# A minibinder against a GFA family protein: interface changes residue by residue

## The starting interface

The starting design is a 71-residue minibinder that lays an N-terminal strand and three helices against a GFA family protein from Alphaproteobacteria.

Target sequence: MRTRRVSVIFGGEEMEIHEGGCLCGQVRFRTAGQPLRVTICHCRFCQKATGSAYMVEPIFNAGDLAITAGAPKTFDRVSEGSGQAVHVHFCARCGTKLWLSFDRFADVVGVYAGVFDDPCWFEISPATARHIFVDAAREDSVLPPGFPVYRQHAVTNDGAPCEATVHDGFHLVGRGGR

Starting binder sequence: ETIRLTLKDYLEWVAPFIRNEIAAAEVNKGGPLTPEEAAEVAARVLRNVLASPNQRRALRAAIEAELRRRQ

Structure prediction before any mutation:
């Protein structure tokens, strides 16, 4: 798989374009600009949705993501607690999951990081990323130093920031998220 | 690679987003959309585009450049 960086300029405003797609190539998409943030989520939904230990989820304004080829299908999951739907967009031919959209947060989408053609184009660092729901993480997970870490949500139900833990060294999660 | 685009180019750049979202909605419905359903999809796409600060900055800059050219 080959990657290219493309920028577009409208009247002096530059937008960096990054492309991605499913494993079989049928569904393609692109994003414009940098992610708003990167969420590394260890919750059980994200474990099941990725088939992995956690999701690396760059978040974008919904208007900055566009389908460029094919037609993804959606799987809708209704949260038992909130009653709000999360929509998993995926390729119906090969099953690759591409991005999430949210009825509660209709203005953003969360991309499955691994579907971008250039796997390193966005920064994952303490300034751009955070680990959330580490209470649900695999007990053998090792969290990097310097990153904000949250046992559950990064914000309260009222939208106020929760307090993060920041580890000085590599931190083994251990039983019970400790 | 940098691609420089005008206001006309911006509008043509956005138009395929509508077409592609309609196609995705048809897949999920399992058949063609009615004109009313397609209009609702197009409206959603445009609302999302206009809600994006990146898209608003690009559009504003393209408009300002177009107006300056007409002066």
């Amino acid at each position: 798989m080959r990657t290219r960086r493309v920028s577009v300029i409208f009247g002096g405003e530059e937008m960096e374009i990054h492309e991605g797609g499913c494993l079989c190539g049928q569904v393609r998409f692109r994003t414009a600009g940098q992610p708003l943030r990167v969420t590394i989520c260890h919750c059980r939904f994200c474990q099941k949705a990725t088939g992995s230990a956690y999701m690396v989820e760059p978040i974008f304004n919904a208007g900055d993501l566009a389908i460029t080829a094919g037609a993804p299908k959606t799987f809708d999951r209704v949260s038992e607690g909130s009653g709000q739907a999360v929509h998993v967009h995926f390729c119906a031919r090969c099953g690759t999951k591409l991005w999430l959209s949210f009825d509660r947060f209709a203005d953003v989408v969360g991309v499955y990081a691994g579907v971008f053609d250039d796997p390193c184009w966005f920064e994952i660092s303490p300034a751009t990323a955070r680990h959330i729901f580490v209470d649900a993480a695999r007990e053998d997970s090792v969290l990097p130093p310097g990153f904000p870490v949250y046992r559950q949500h990064a914000v309260t139900n009222d939208g106020a920031p929760c307090e993060a833990t920041v580890h000085d060294g590599f931190h083994l999660v251990g039983r019970g998220g400790r | 690679e940098t691609i420089r685009l005008t206001l006309k180019d911006y509008l043509e750049w956005v138009a395929p987003f509508i077409r592609n979202e309609i196609a995705a909605a048809e897949v999920n419905k399992g058949g063609p959309l009615t004109p009313e359903e397609a209009a609702e999809v197009a409206a959603r796409v445009l609302r999302n585009v206009l809600a994006s600060p990146n898209q608003r900055r690009a559009l504003r800059a393209a408009i300002e450049a177009e107006l300056r050219r007409r002066q």

The binder's strand pairs with a target strand, through backbone hydrogen bonds from Glu1, Ile3 and Leu5 to target Arg5, Ser7 and Ile9. Beside it, binder Leu5, Tyr10, Trp13, Ala58 and Ala62 gather around target Phe10. Helix 1 runs past target Ala66, Ile67 and Ala71 to Thr74, while binder Ser52, Asn54 and Gln55 hydrogen-bond to target Asp64.

All complexes described here are computed models, and the binding outcomes are predicted from them, not measured. Each mutant is built on and compared with the template, the best design up to that point. Residues belong to the binder unless marked as the target's.

## Helix 3

Ala62Asn replaces a small side chain that rests against target Phe10. The mutant ranks lower than the starting design, which stays the template. Asn62 only grazes target Phe10 and Gly11, and Trp13 loses its contact with target Met15. A larger, polar amide probably fits poorly beside the aromatic ring, where a methyl group can sit with no need for hydrogen-bond partners.

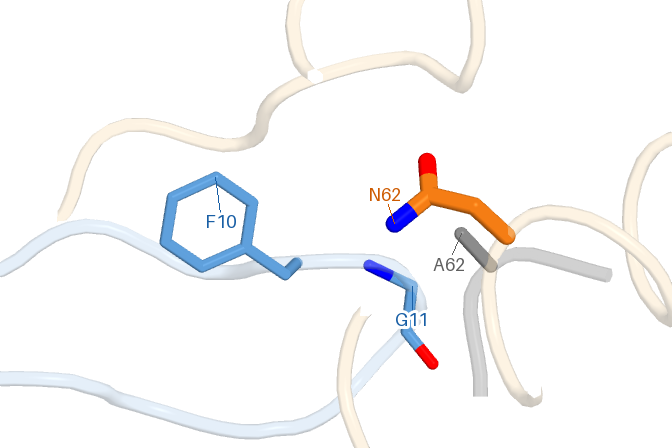
Ala62Asn beside target Phe10 and Gly11, with the old side chain in gray, the new one in orange and target residues in blue. Dashes in these pictures mark polar contacts in a single prediction; the text goes by what most predictions agree on, which may be fewer bonds.

Gln55Met exchanges a glutamine that hydrogen-bonds to target Asp64. This mutant scores above the template and takes its place. Met55 gives up the hydrogen bond and lies against target Met15, while Trp13 gains a contact with target Val8. A flexible nonpolar side chain may suit the edge of this hydrophobic patch, and the lost bond may cost little because Ser52 and Asn54 still engage the aspartate.

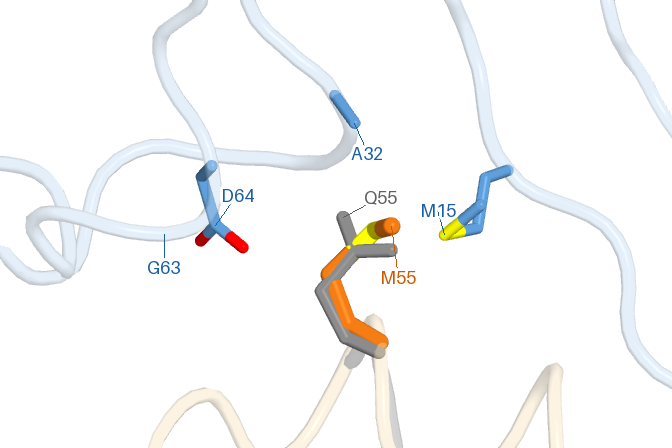
Gln55Met with target Met15, Ala32, Gly63 and Asp64.

## Helices 1 and 2

In helix 1, Ala24Val enlarges a residue that touches target Ala71. The result ranks lower, and alanine is kept. Val24 reaches target Pro72 as well as Ala71, but Asn28, a turn along the helix, no longer sits snugly against target Thr74. The branched side chain may crowd this loop, and valine is also less suited to a helix than alanine.

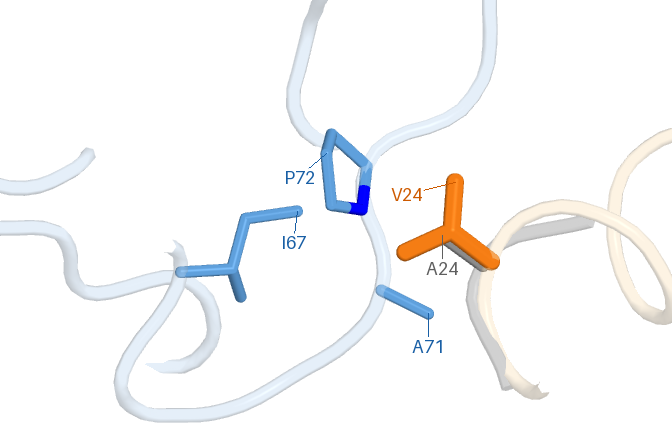
Ala24Val with target Ile67, Ala71 and Pro72.

Asn48Gly removes a helix 2 side chain that leans on target Ala62. It scores below the template and is dropped. Gly48 makes only glancing contact with target Gly63, and the distant salt bridge from Glu1 to target Arg4 disappears. The likely costs are the lost side-chain contact and a more flexible backbone, since glycine tends to destabilize helices.

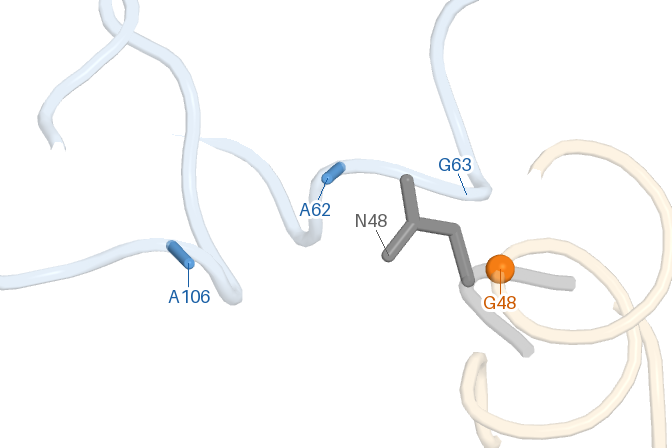
Asn48Gly with target Ala62, Gly63 and Ala106.

## The binder's loops and the patch around target Phe10

Leu5Val and Ala61Tyr come together. Leu5, just past the strand, touches target Val8 and Phe10 and forms a backbone hydrogen bond with target Ile9; Ala61 in helix 3 only brushes the target's Phe10 to Glu13 stretch. The mutant ranks about level with the template, which is retained. Val5 keeps target Phe10 but loses the other interactions. Tyr61 meets the same ring as Tyr10 and Ala62 come away from it. Gains and losses may cancel, although the effects of the two swaps cannot be separated.

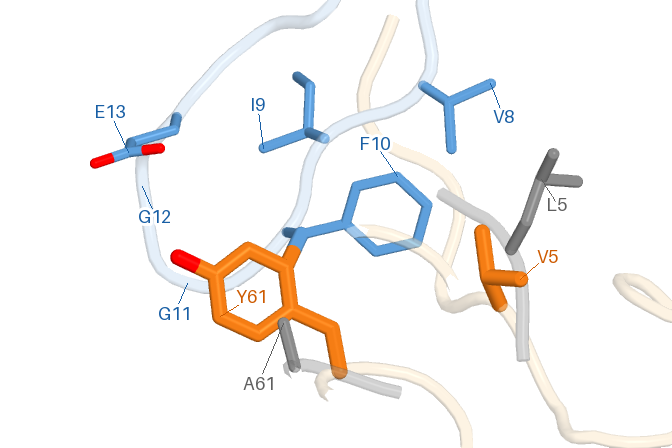
Leu5Val and Ala61Tyr along the target segment from Val8 to Glu13.

Ser52Pro alters the loop before helix 3, where serine touches target Gly63 and hydrogen-bonds to target Asp64. This mutant ranks far lower and is discarded. It cannot be placed reliably on the target, so its contacts are unknown. Proline has neither a hydroxyl nor a backbone NH to donate, and it restricts the backbone, so it may both break the hydrogen bond and reshape the loop.

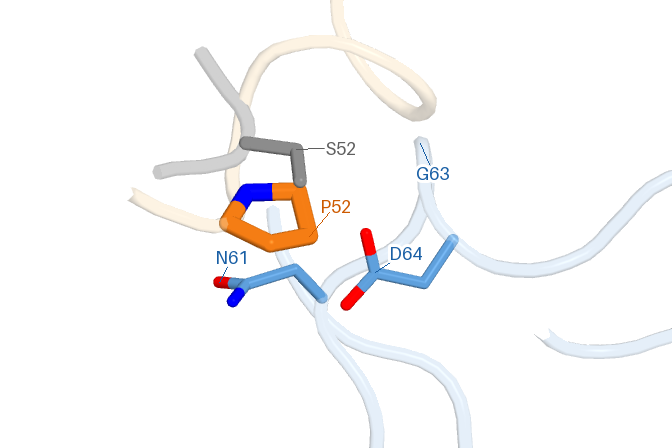
Ser52Pro overlaid on the template's pose, near target Asn61, Gly63 and Asp64.

Leu5Met returns to the leucine that touches target Val8 and Phe10. The ranking is essentially unchanged, and the template keeps leucine. Met5 preserves those contacts and the backbone bond to target Ile9, though Trp13 loses target Val8 and Ala58 loses target Met15. The two similarly sized nonpolar side chains appear interchangeable here.

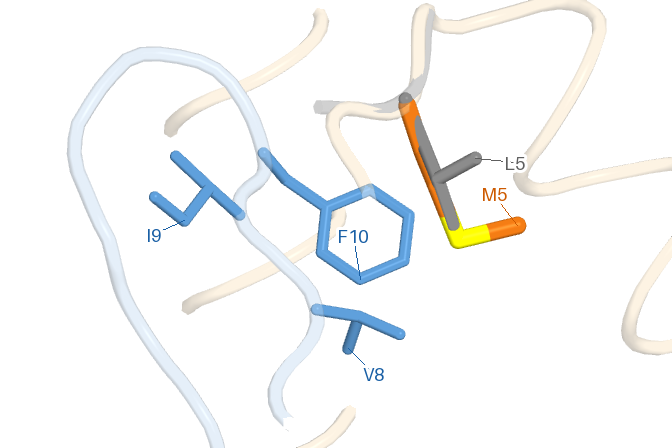
Leu5Met with target Val8, Ile9 and Phe10.

## Helix 1 and the paired strand

Phe17Ser and Asn28Lys both change helix 1. Phe17 lies against target Arg30 and Ala66, while Asn28 touches target Lys73 and hydrogen-bonds to target Pro72 and Thr74. The pair scores below the template and is not kept. Ser17 scarcely reaches the target, and Lys28 trades the asparagine's hydrogen bonds for a salt bridge with target Asp76. Tyr10 and Trp13 also lose target Phe10, and Leu5 loses its backbone bond. The salt bridge apparently fails to make up for these losses, but either swap could be responsible.

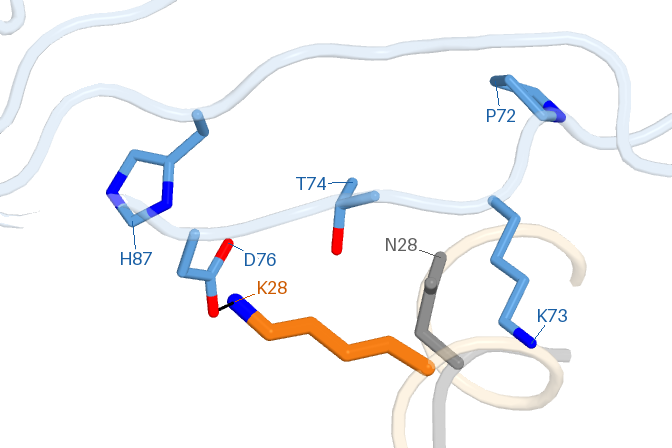
Asn28Lys with target Pro72, Lys73, Thr74, Asp76 and His87.

Glu1Arg reverses a charge that pairs with target Arg4, and the accompanying Leu5Ala shortens the side chain touching target Val8 and Phe10. Together they score about the same as the template, which stands. The salt bridge and the contact with target Val8 are gone, but both positions keep their backbone hydrogen bonds, and Ala5 still touches target Phe10. Neither original side chain seems essential to the strand pairing.

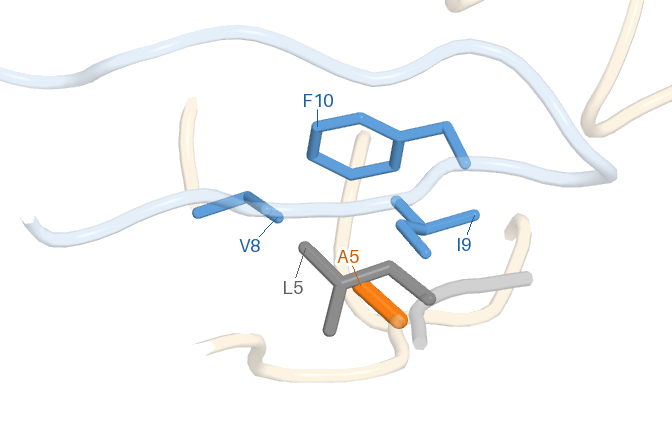
Leu5Ala with target Val8, Ile9 and Phe10.

Phe17Gln replaces the aromatic ring next to target Arg30 and Ala66, this time with Asn28 intact. The mutant ranks higher and becomes the template, carrying Gln17 along with Met55. Gln17 touches target Ala66 but no longer target Arg30, and no new contact accounts for the gain. One possibility is that this site suits a polar, helix-friendly side chain long enough to reach the target, which serine hardly does.

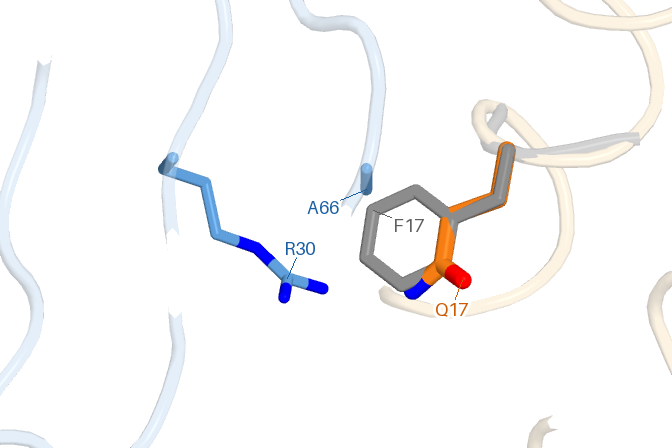
Phe17Gln with target Arg30 and Ala66.

## The helical edges of the interface

Glu21Gln neutralizes a helix 1 residue that only skims target Ile67, and Ala51Lys adds a charge at a helix 2 position with no consistent target contact. The double mutant ranks lower, so neither swap is retained. Gln21 remains marginal, whereas Lys51 forms a salt bridge with target Asp107. The contacts do not explain the drop, though exposed salt bridges often contribute little because water already solvates both charges well.

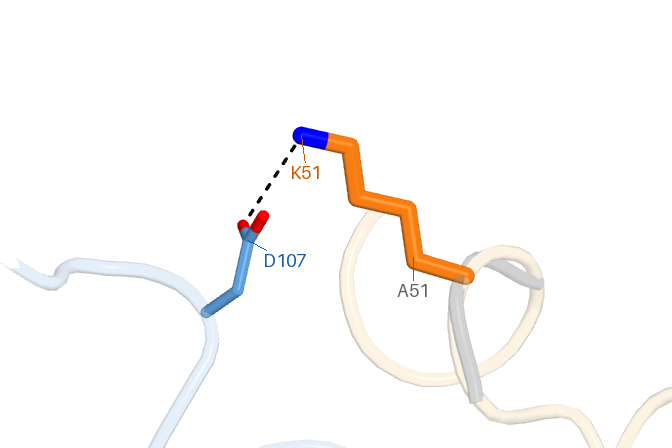
Ala51Lys with target Asp107.

Ala24Val recurs on the Gln17 template, in which alanine already touches target Ala71 and Pro72. Again the mutant scores below the template and is set aside. Valine reaches no additional partner, and Met55 loses target Met15. The same outcome in two backgrounds suggests that the smaller residue better suits this helical position facing the target's loop.

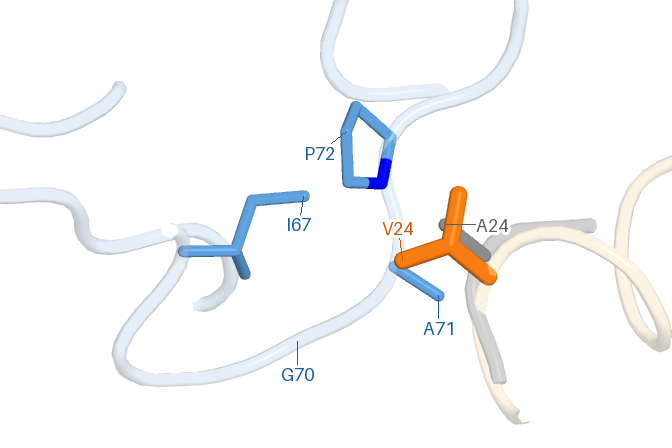
Ala24Val with target Ile67, Gly70, Ala71 and Pro72.

Glu21Gln is next combined with Ala62Ser. In this template Glu21 lightly touches target Ile67, and Ala62 is only just in reach of target Phe10 and Gly11. The combination ranks lower, leaving the template as it is. Gln21 changes little, Ser62 has no lasting contact, Tyr10 loses target Phe10 and Met55 loses target Met15. A penalty for polarity at position 62 would agree with Ala62Asn, but Glu21Gln appears in two lower-ranked mutants and may also contribute.

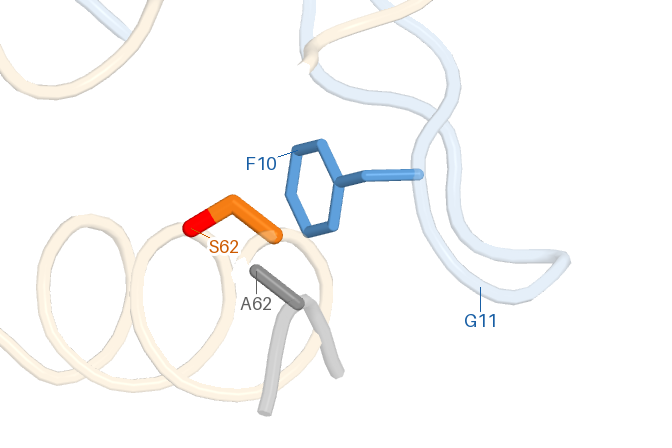
Ala62Ser with target Phe10 and Gly11.

## The loop after the strand and the flank of helix 1

Leu5Met and Thr6Asp change adjacent loop residues. Leu5 sits against target Val8 and Phe10, while Thr6 makes only faint contact with that ring. This mutant scores above the template, and both swaps are carried forward. Met5 keeps the leucine's interactions and Asp6 stays peripheral; Trp13 regains target Val8 as Met55 loses target Met15. Because Leu5Met alone is neutral on an earlier template, the gain may come from Asp6 or from the combination. Aspartate could stabilize the lead-in to helix 1, but it is never tested alone.

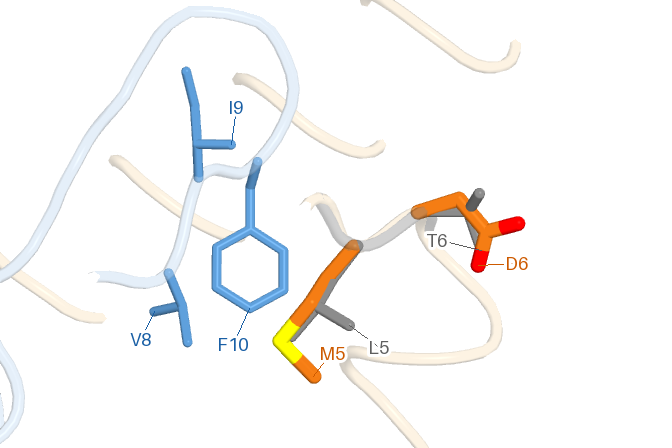
Leu5Met and Thr6Asp with target Val8, Ile9 and Phe10.

Ala23Glu lengthens a helix 1 residue that just grazes target Ala71. The mutant ranks on a par with the template and is not adopted. Glu23 and its neighbor Ala24 both settle against target Ala71. Position 23 probably lies on the rim, where a charge can stay solvated and extra contact matters little.

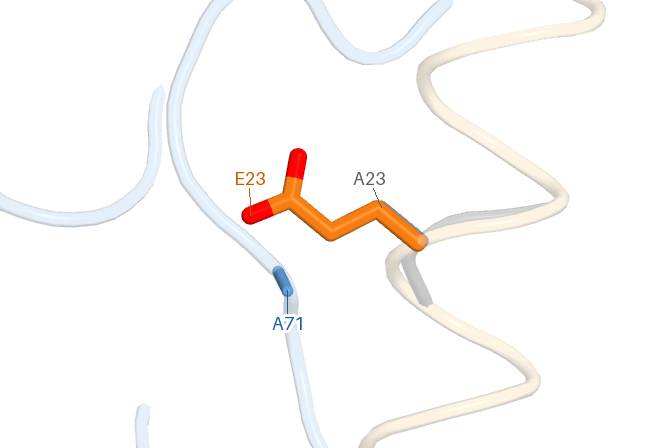
Ala23Glu with target Ala71.

## The interface as a whole

The best design carries Leu5Met, Thr6Asp, Phe17Gln and Gln55Met. It ranks far higher than the starting design, and its interface is predicted with confidence. Met55 no longer rests on target Met15 in this model, so that contact may not be the whole reason for its earlier benefit.

Final binder sequence: ETIRMDLKDYLEWVAPQIRNEIAAAEVNKGGPLTPEEAAEVAARVLRNVLASPNMRRALRAAIEAELRRRQ

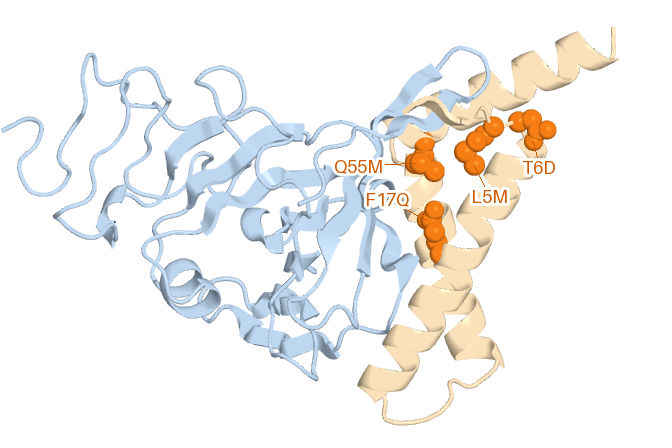
The final complex, with the target in pale blue, the binder in pale orange and side chains that differ from the start as orange spheres.

The predictions favor a binder that pairs its backbone with the target's Arg5 to Ile9 segment and surrounds target Phe10 with nonpolar side chains. In the best design these are Met5, the aromatic Tyr10 and Trp13, and the small Ala58 and Ala62, with position 5 tolerating several sizes. Polar contacts hold the rest: Asn20 to the backbone of target Ile67, Asn28 to target Thr74, Ser52 and Asn54 to target Asp64, and Arg57 to target Glu13. Several of these residues, including Trp13, are never varied, so their roles rest on modeled contacts alone.

The rankings also favor glutamine at 17, methionine at 55, and Met5 together with Asp6. They argue most strongly against proline at 52, and also against valine at 24, glycine at 48, and asparagine or perhaps any polar residue at 62. Mutants with new salt bridges to target Asp76 or Asp107, each carrying a second swap, show no predicted advantage.